# Mutating a minibinder against ribosomal protein bS16

The target is the bacterial small ribosomal subunit protein bS16: MAVSIRMRREGTTNRPYYRIVVADKQSPRDGKFIEQVGTYDPTKKTNVSTLKVDRVEFWIKNGAQPSETVASLLKKTKKAAAAAA

The starting design is a 73-residue minibinder: PTAPERYIEENLAEDERLGIMVAFILYHSLLEALRRHAAGDPDYAMSDAQVANKRLIAEALERYIDRWLAENQ

This is the structural model for those sequences.
């Protein structure tokens, strides 16, 4: 089973938001998923974006293929966190 | 200590959507670390220099986030 980590669009036309999910690569992009590892809701005023870095890294270590956006998010989050240490 | 505006430019500014996502993730992480440290949590013990640096970066992230929120209401 091939597993991916990708953004899943949720909500309505007037209030879209996204979950970052681990899912079977053959599943529809906005279908069922195995685990939620983040969110992106640009309509909020706090907690607009979250990411469970440890869960994302666990899945990648176990063969999950992150989308280009998820891979970039993880890389930049880790770089920025190291620069703030 | 890191210059706050240089930190934002070097780590966040290249891609606005990606940058704001990272900014929110880090801002809340830094605030939590600072809160736990102030409460005496031994898992979050930090030197004064580490505290000062995290505070400066958190303030820069807050300004970046506030600007983004004002533009995207």
């Amino acid at each position: 089973m091939a597993v991916s980590i990708r953004m899943r669009r949720e909500g309505t036309t007037n209030r879209p938001y996204y979950r970052i999910v681990v899912a079977d690569k053959q599943s529809p992009r906005d279908g069922k998923f195995i685990e939620q590892v983040g969110t992106y809701d640009p309509t909020k005023k706090t907690n607009v974006s979250t990411l469970k870095v440890d869960r994302v890294e666990f899945w990648i270590k176990n063969g999950a293929q992150p989308s280009e956006t998820v891979a970039s998010l993880l890389k930049k989050t880790k770089k920025a966190a190291a620069a703030a240490a | 200590p890191t210059a706050p505006e240089r930190y934002i430019e070097e780590n966040l500014a290249e891609d606005e959507r990606l940058g704001i996502m990272v900014a929110f993730i880090l801002y809340h992480s830094l605030l939590e670390a600072l809160r736990r440290h102030a409460a005496g949590d031994p898992d979050y013990a930090m030197s004064d220099a580490q505290v000062a640096n995290k505070r400066l970066i958190a303030e820069a992230l807050e300004r970046y986030i506030d600007r983004w929120l004002a533009e995207n209401q």

Every structure and outcome here is a computed view of the interface, and none is a laboratory measurement.

## The central helix and its neighbors

Trial 1 mutates the starting design, the first reference, with I25->N/W68->M. The predicted effect on binding is strongly unfavorable. In the reference, I25 on the binder's helix 2 rests against the target's S49, T50, L51 and L73, while W68 on helix 3 lies on the target's P42. The variant cannot be placed reliably. Burying a polar amide beside two leucines is a plausible cost, though W68 changes too.

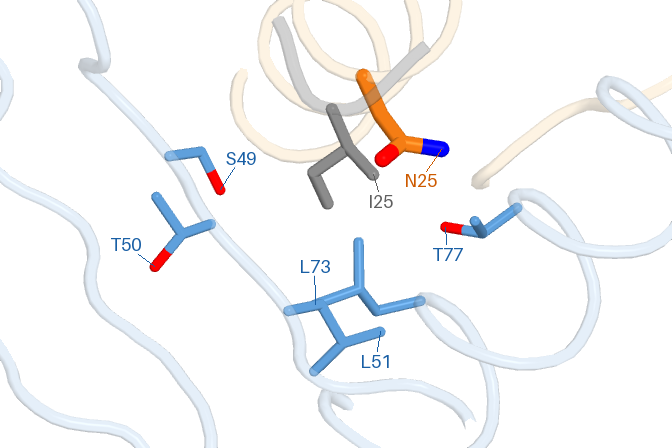
I25->N, overlaid on the earlier design's pose near target S49, T50, L51 and L73, with the old side chain gray, the new one orange and target residues blue. The close-ups each come from a single predicted structure, whose polar contacts are dashed; the text follows the consensus of the predictions, so the two can differ.

Trial 2, E10->P/L26->R, is flagged for a large predicted loss of affinity. E10 on helix 1 only grazes the target's K79, and L26 on helix 2 covers the target's A80 and A81. No dependable pose emerges. Proline can disrupt a helix, and alanines offer arginine no charge partner, so either mutation could be responsible.

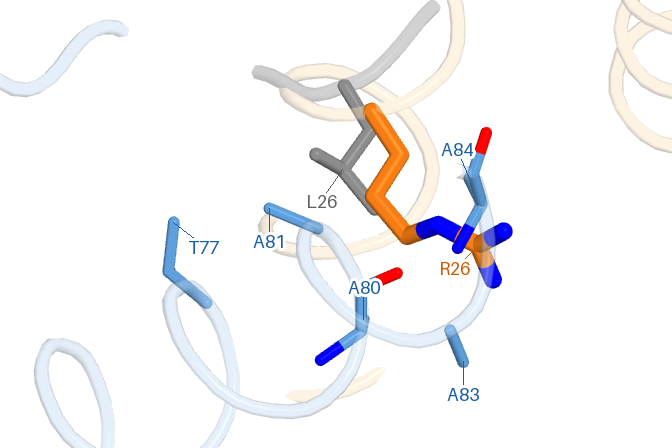
L26->R, overlaid on the earlier design's pose near target A80, A81 and A84.

In trial 3, with Y7->K/L26->Q/L30->H, the binder is expected to rank far below the reference. All three positions face the end of the target's last helix: Y7 lies on A80 and A83 and hydrogen bonds to the A80 backbone, L26 covers A80 and A81, and L30 skims A84. The variant's placement is uncertain, perhaps because polar groups suit this row of methyl groups poorly.

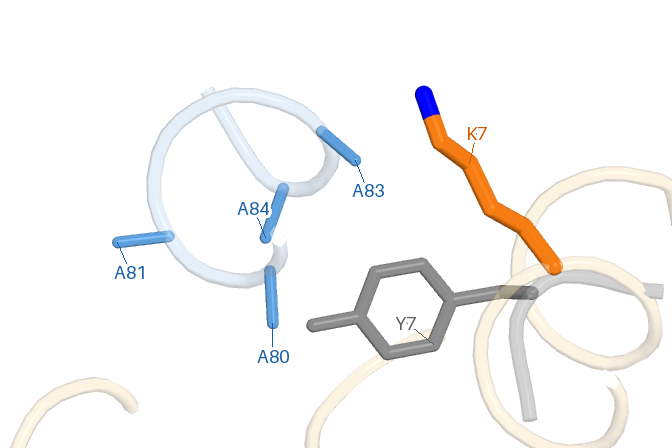
Y7->K, overlaid on the earlier design's pose near target A80 and A83.

In trial 4, the binder with N11->Y/L18->V/H28->Q is predicted to outbind the reference. Position 11 moves from the target's A80 to its K76 and K79, whose long aliphatic stems can support a ring. V18 keeps leucine's contacts with the target's S72, L73 and K76, while Q28 gives up histidine's hydrogen bonds to the target's N47. The binder's N53 gains a hydrogen bond to the target's A83 backbone as Y7 loses its hold on A80. These exchanges single out no cause. All three mutations enter the reference.

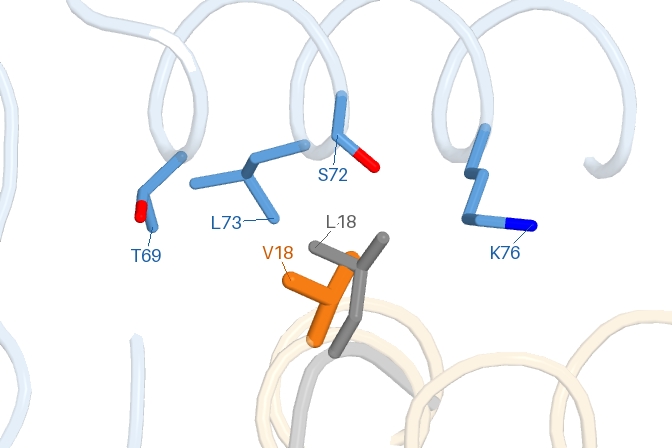
L18->V beside target S72, L73 and K76.

## The loop from P42 to V48

Trial 5, F24->L/L26->H/Q28->M, is classed by the prediction as sharply affinity-lowering. In the reference, F24 leans on the target's loop residues T46 and V48, and Q28 hardly reaches N47. The variant has no trustworthy pose. It is another polar replacement of L26 opposite the target's alanines, but the loss of the F24 ring could also matter.

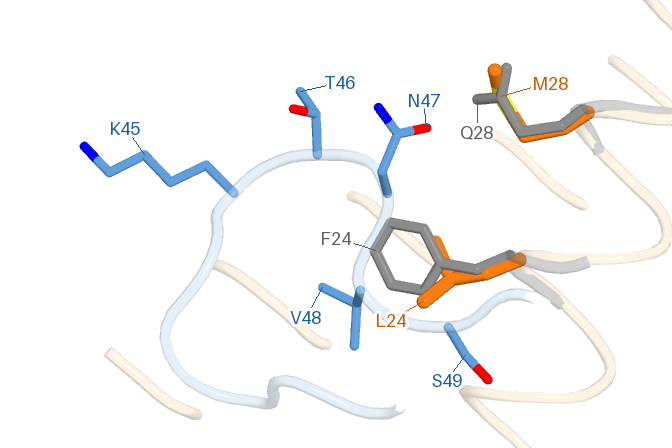
F24->L and Q28->M, overlaid on the earlier design's pose near target T46, N47 and V48.

In trial 6, Y11->E/F24->S gives a predicted binder about equivalent to the reference. E11 replaces ring packing with a salt bridge to the target's K79 and a backbone hydrogen bond to K76. S24 hydrogen bonds to the backbone of the target's V48 and S49, while the binder's E14 loses its salt bridge to K76. Gains and losses may cancel, and the reference stays.

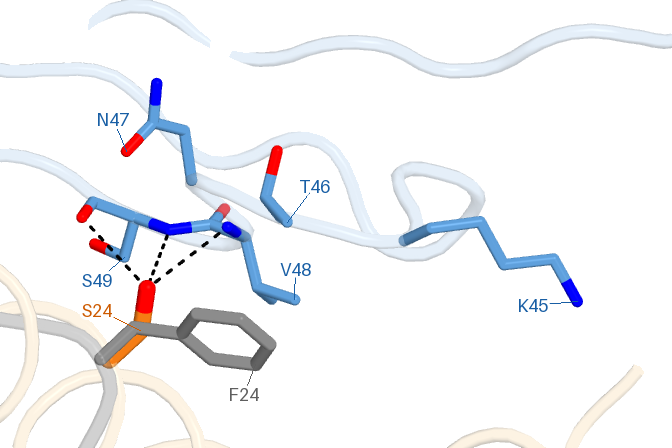
F24->S beside target T46, V48 and S49.

For trial 7, R17->E/V22->A/F24->S, the computed effect on binding is heavily unfavorable. On helix 2, R17 lies against the target's Y40, whereas E17 finds no lasting partner. A22 keeps the target's K76 but loses T77, and S24 now only brushes the target. New salt bridges from the binder's E62 and D66 to the target's K45 evidently do not compensate. Because serine 24 is tolerated in trial 6, suspicion falls mainly on positions 17 and 22.

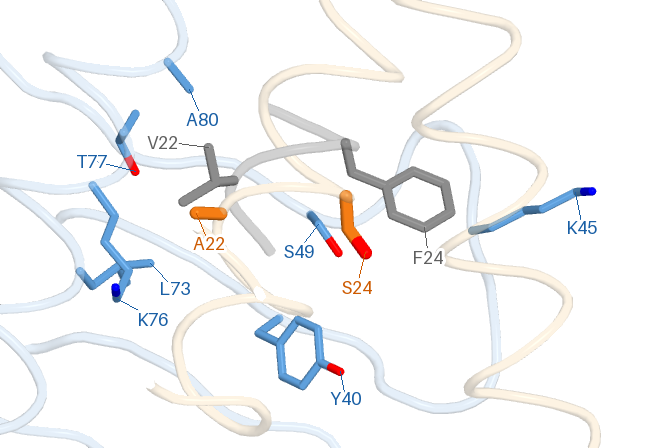
F24->S and V22->A, with target Y40, K45, S49, K76 and T77.

Trial 8, I57->W/L69->F, is flagged for a large predicted gain in affinity. Both positions are on the binder's helix 3. L69 scarcely reaches the target's K44 and K45, but F69 spreads across P42, T43, K44, K45 and V48. W57 covers the target's A83 as well as the A84 that isoleucine touches. Broad rings probably fill space left open at both edges of the site, though their separate shares are unknown. Both are carried forward.

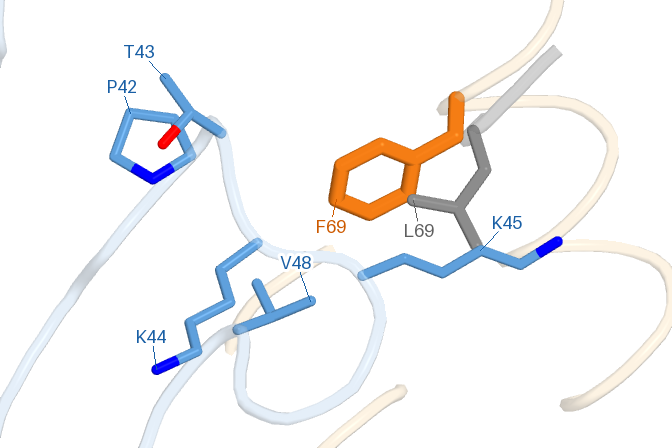
L69->F against target P42, T43, K44, K45 and V48.

## Around Y40, S49 and L73

With trial 9's R17->E/M21->E/F69->L, the binder likely ranks far below the reference in predicted binding. E17 again loses the target's Y40. M21, on helix 2, spans the target's Y40, S49 and L73, but E21 retains only Y40. L69 makes only glancing contact with the target's loop, and the binder's F24 slips off T46, N47 and V48. Two acids near nonpolar surface and a missing ring could all contribute.

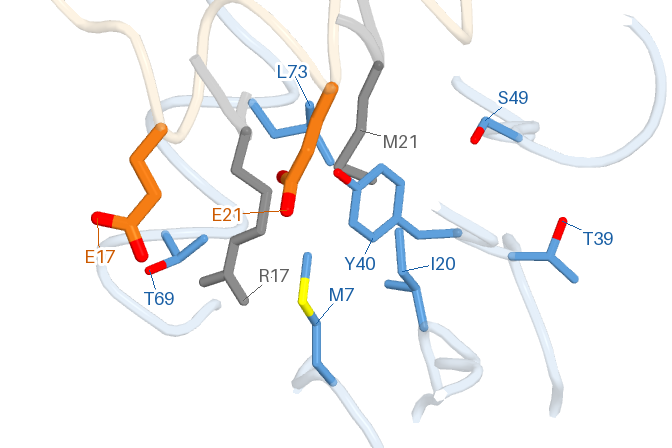
M21->E and R17->E, with target Y40, S49, T69 and L73.

In trial 10, the binder with I25->L/K54->R is predicted to roughly match the reference. L25 keeps the target's S49 and T50 and adds L51. Position 54 on helix 3 stays at the fringe of the target's A84 and A85. Both swaps preserve side-chain character, which may explain the tolerance. Neither is kept.

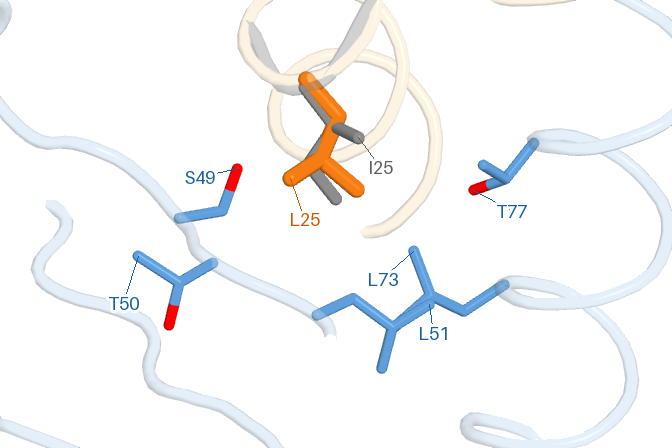
I25->L beside target S49, T50 and L51.

Trial 11, Y11->E/F24->Y, is classed by the prediction as affinity-enhancing. E11 again pairs with the target's K79 and forms a backbone hydrogen bond to K76. Y24 stays on the target's N47, V48 and S49 but leaves T46, with no hydrogen bond evident for its hydroxyl. Compared with trial 6, this suggests that the salt bridge pays when a ring remains at 24, although the reference has changed in between. Both mutations join the reference.

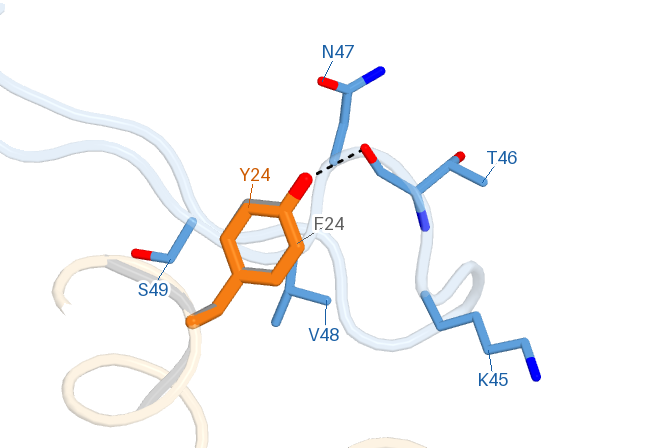
F24->Y beside target N47, V48 and S49.

In trial 12, D15->N/I20->F/M21->W makes a far poorer predicted binder than the reference. N15, in the loop before helix 2, loses aspartate's faint contact with the target's S72 and K76. F20 settles on the target's Y40 and P42, and W21 reaches the target's M7, I20, Y40 and L73 but leaves S49. Meanwhile the binder's R17 loses Y40, and Y7 shifts its hydrogen bond from the target's A80 to K76. The new rings may displace better contacts than they make.

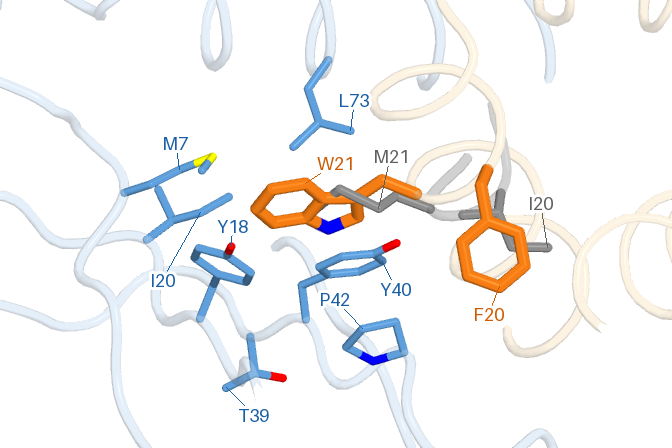
M21->W and I20->F, with target M7, I20, Y40, P42 and L73.

For trial 13, R17->E/Y24->F, the modelled effect on binding is strongly unfavorable. In the reference, R17 both lies on the target's Y40 and hydrogen bonds to T69; E17 merely grazes Y40. F24 keeps only the target's S49. Phenylalanine serves in earlier references, while every variant with E17 fares badly, so the arginine is the likelier loss, though it is never changed alone.

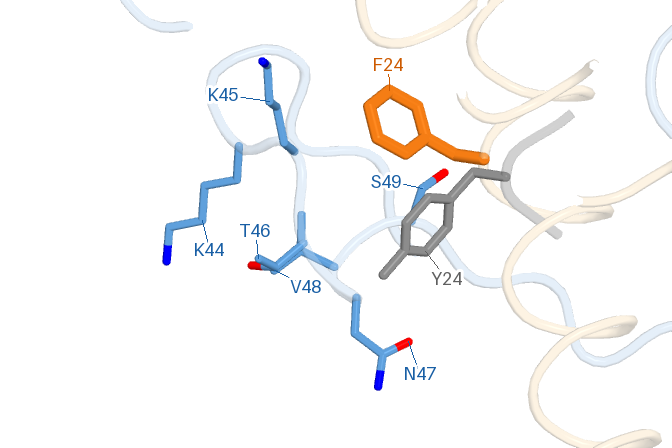
Y24->F, with target N47, V48 and S49.

## Along the target's last helix

Trial 14, E11->D/L26->G, is flagged as making little predicted difference to affinity. The shorter D11 still forms a salt bridge with the target's K79. G26 gives up the target's A80 and A84, while the binder's E14 regains its salt bridge to K76. Leucine's packing therefore seems dispensable here, and the earlier losses involving position 26 may reflect what is put in more than what is removed. The reference is unchanged.

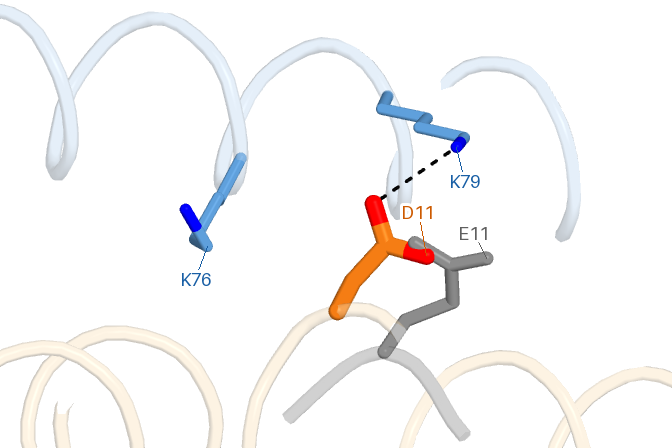
E11->D beside target K76 and K79.

With trial 15's Y7->W/I25->L, the binder is expected to rank alongside the reference. W7 lacks tyrosine's hydrogen bond to the target's A80 backbone but lies across K79, A80 and A83, so broader packing may make up for it. L25 again adds the target's L51 with no clear benefit. Neither mutation is retained.

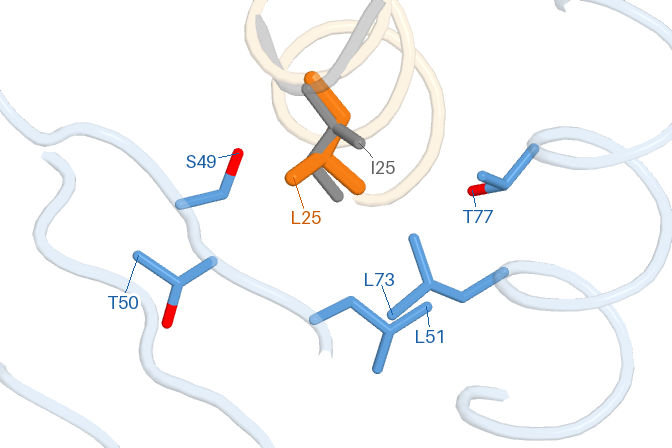
I25->L, with target S49, T50, L51 and L73.

In trial 16, the binder with E11->Q/L26->W is predicted to underperform the reference by a wide margin. Q11 keeps the backbone hydrogen bond to the target's K76 but has no charge to pair with K79. W26 touches the same target alanines as leucine, A80 and A84, yet the binder's Y7 loses A80 and V22 loses T77. The bulky ring may wedge the helices apart, adding to the cost of the lost salt bridge.

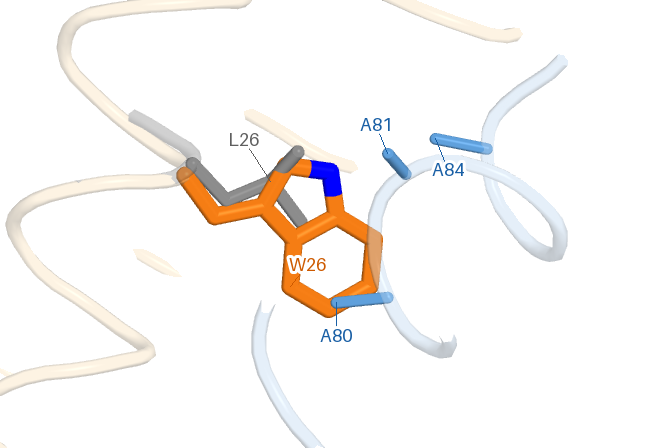
L26->W against target A80, A81 and A84.

Trial 17, M21->N/L26->I/K54->L, is computed to be severely affinity-lowering. The variant has no reliable pose. Asparagine is short and polar where M21 bridges the target's Y40, S49 and L73, making it a natural suspect. Branched isoleucine could also fit poorly against the target's A80 and A84, whereas K54 has little contact to lose.

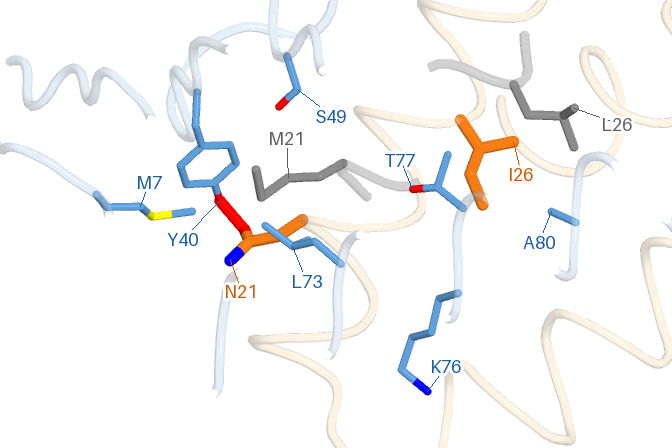
M21->N and L26->I, overlaid on the earlier design's pose near target Y40, S49, L73 and A80.

In trial 18, W57->Y/W68->Y makes a poorer predicted binder than the reference. Y57 still lies on the target's A83 and A84. Y68 loses tryptophan's light touch on the target's P42, and the neighboring F69 loses P42 as well. Smaller rings may cover these edges less well, though the contacts explain the drop only in part.

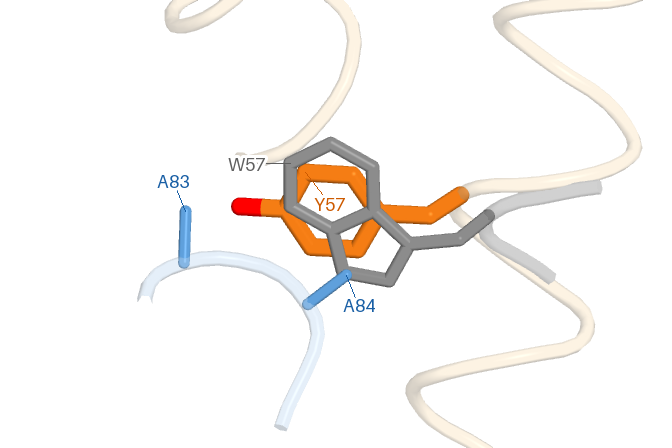
W57->Y against target A83 and A84.

## What the target asks of a binder

The best design is the reference from trial 11, predicted with a confident interface to bind far better than the start: PTAPERYIEEELAEDERVGIMVAYILYQSLLEALRRHAAGDPDYAMSDAQVANKRLWAEALERYIDRWFAENQ

It differs from the start by N11->E/L18->V/F24->Y/H28->Q/I57->W/L69->F.

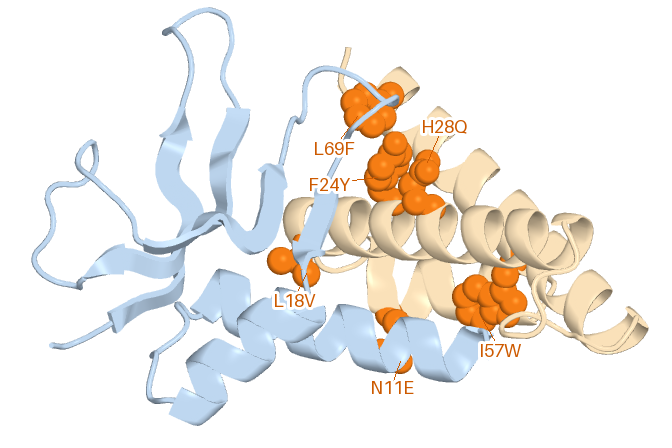
The final complex, with the target pale blue, the binder pale orange and side chains that differ from the start as orange spheres.

The predictions favor a mostly nonpolar center on the binder's helix 2: V18 and M21 on the target's L73, V22 on K76 and T77, and isoleucine or leucine at 25 on S49 and T50. At the edges they favor rings, with F69 and Y24 on the target's loop, and W57 and tyrosine or tryptophan at 7 on its terminal alanines. Charges appear useful where they have partners, as with R17 at the target's Y40 and T69 and an acid at 11 facing K79.

Most mutations come in groups, so the cautions are inferences. The predictions disfavor glutamate at 17, polar or very bulky replacements for M21, asparagine at 25 and proline in helix 1. At position 26, facing the target's alanines, they accept leucine or glycine and weigh against polar, charged or oversized side chains.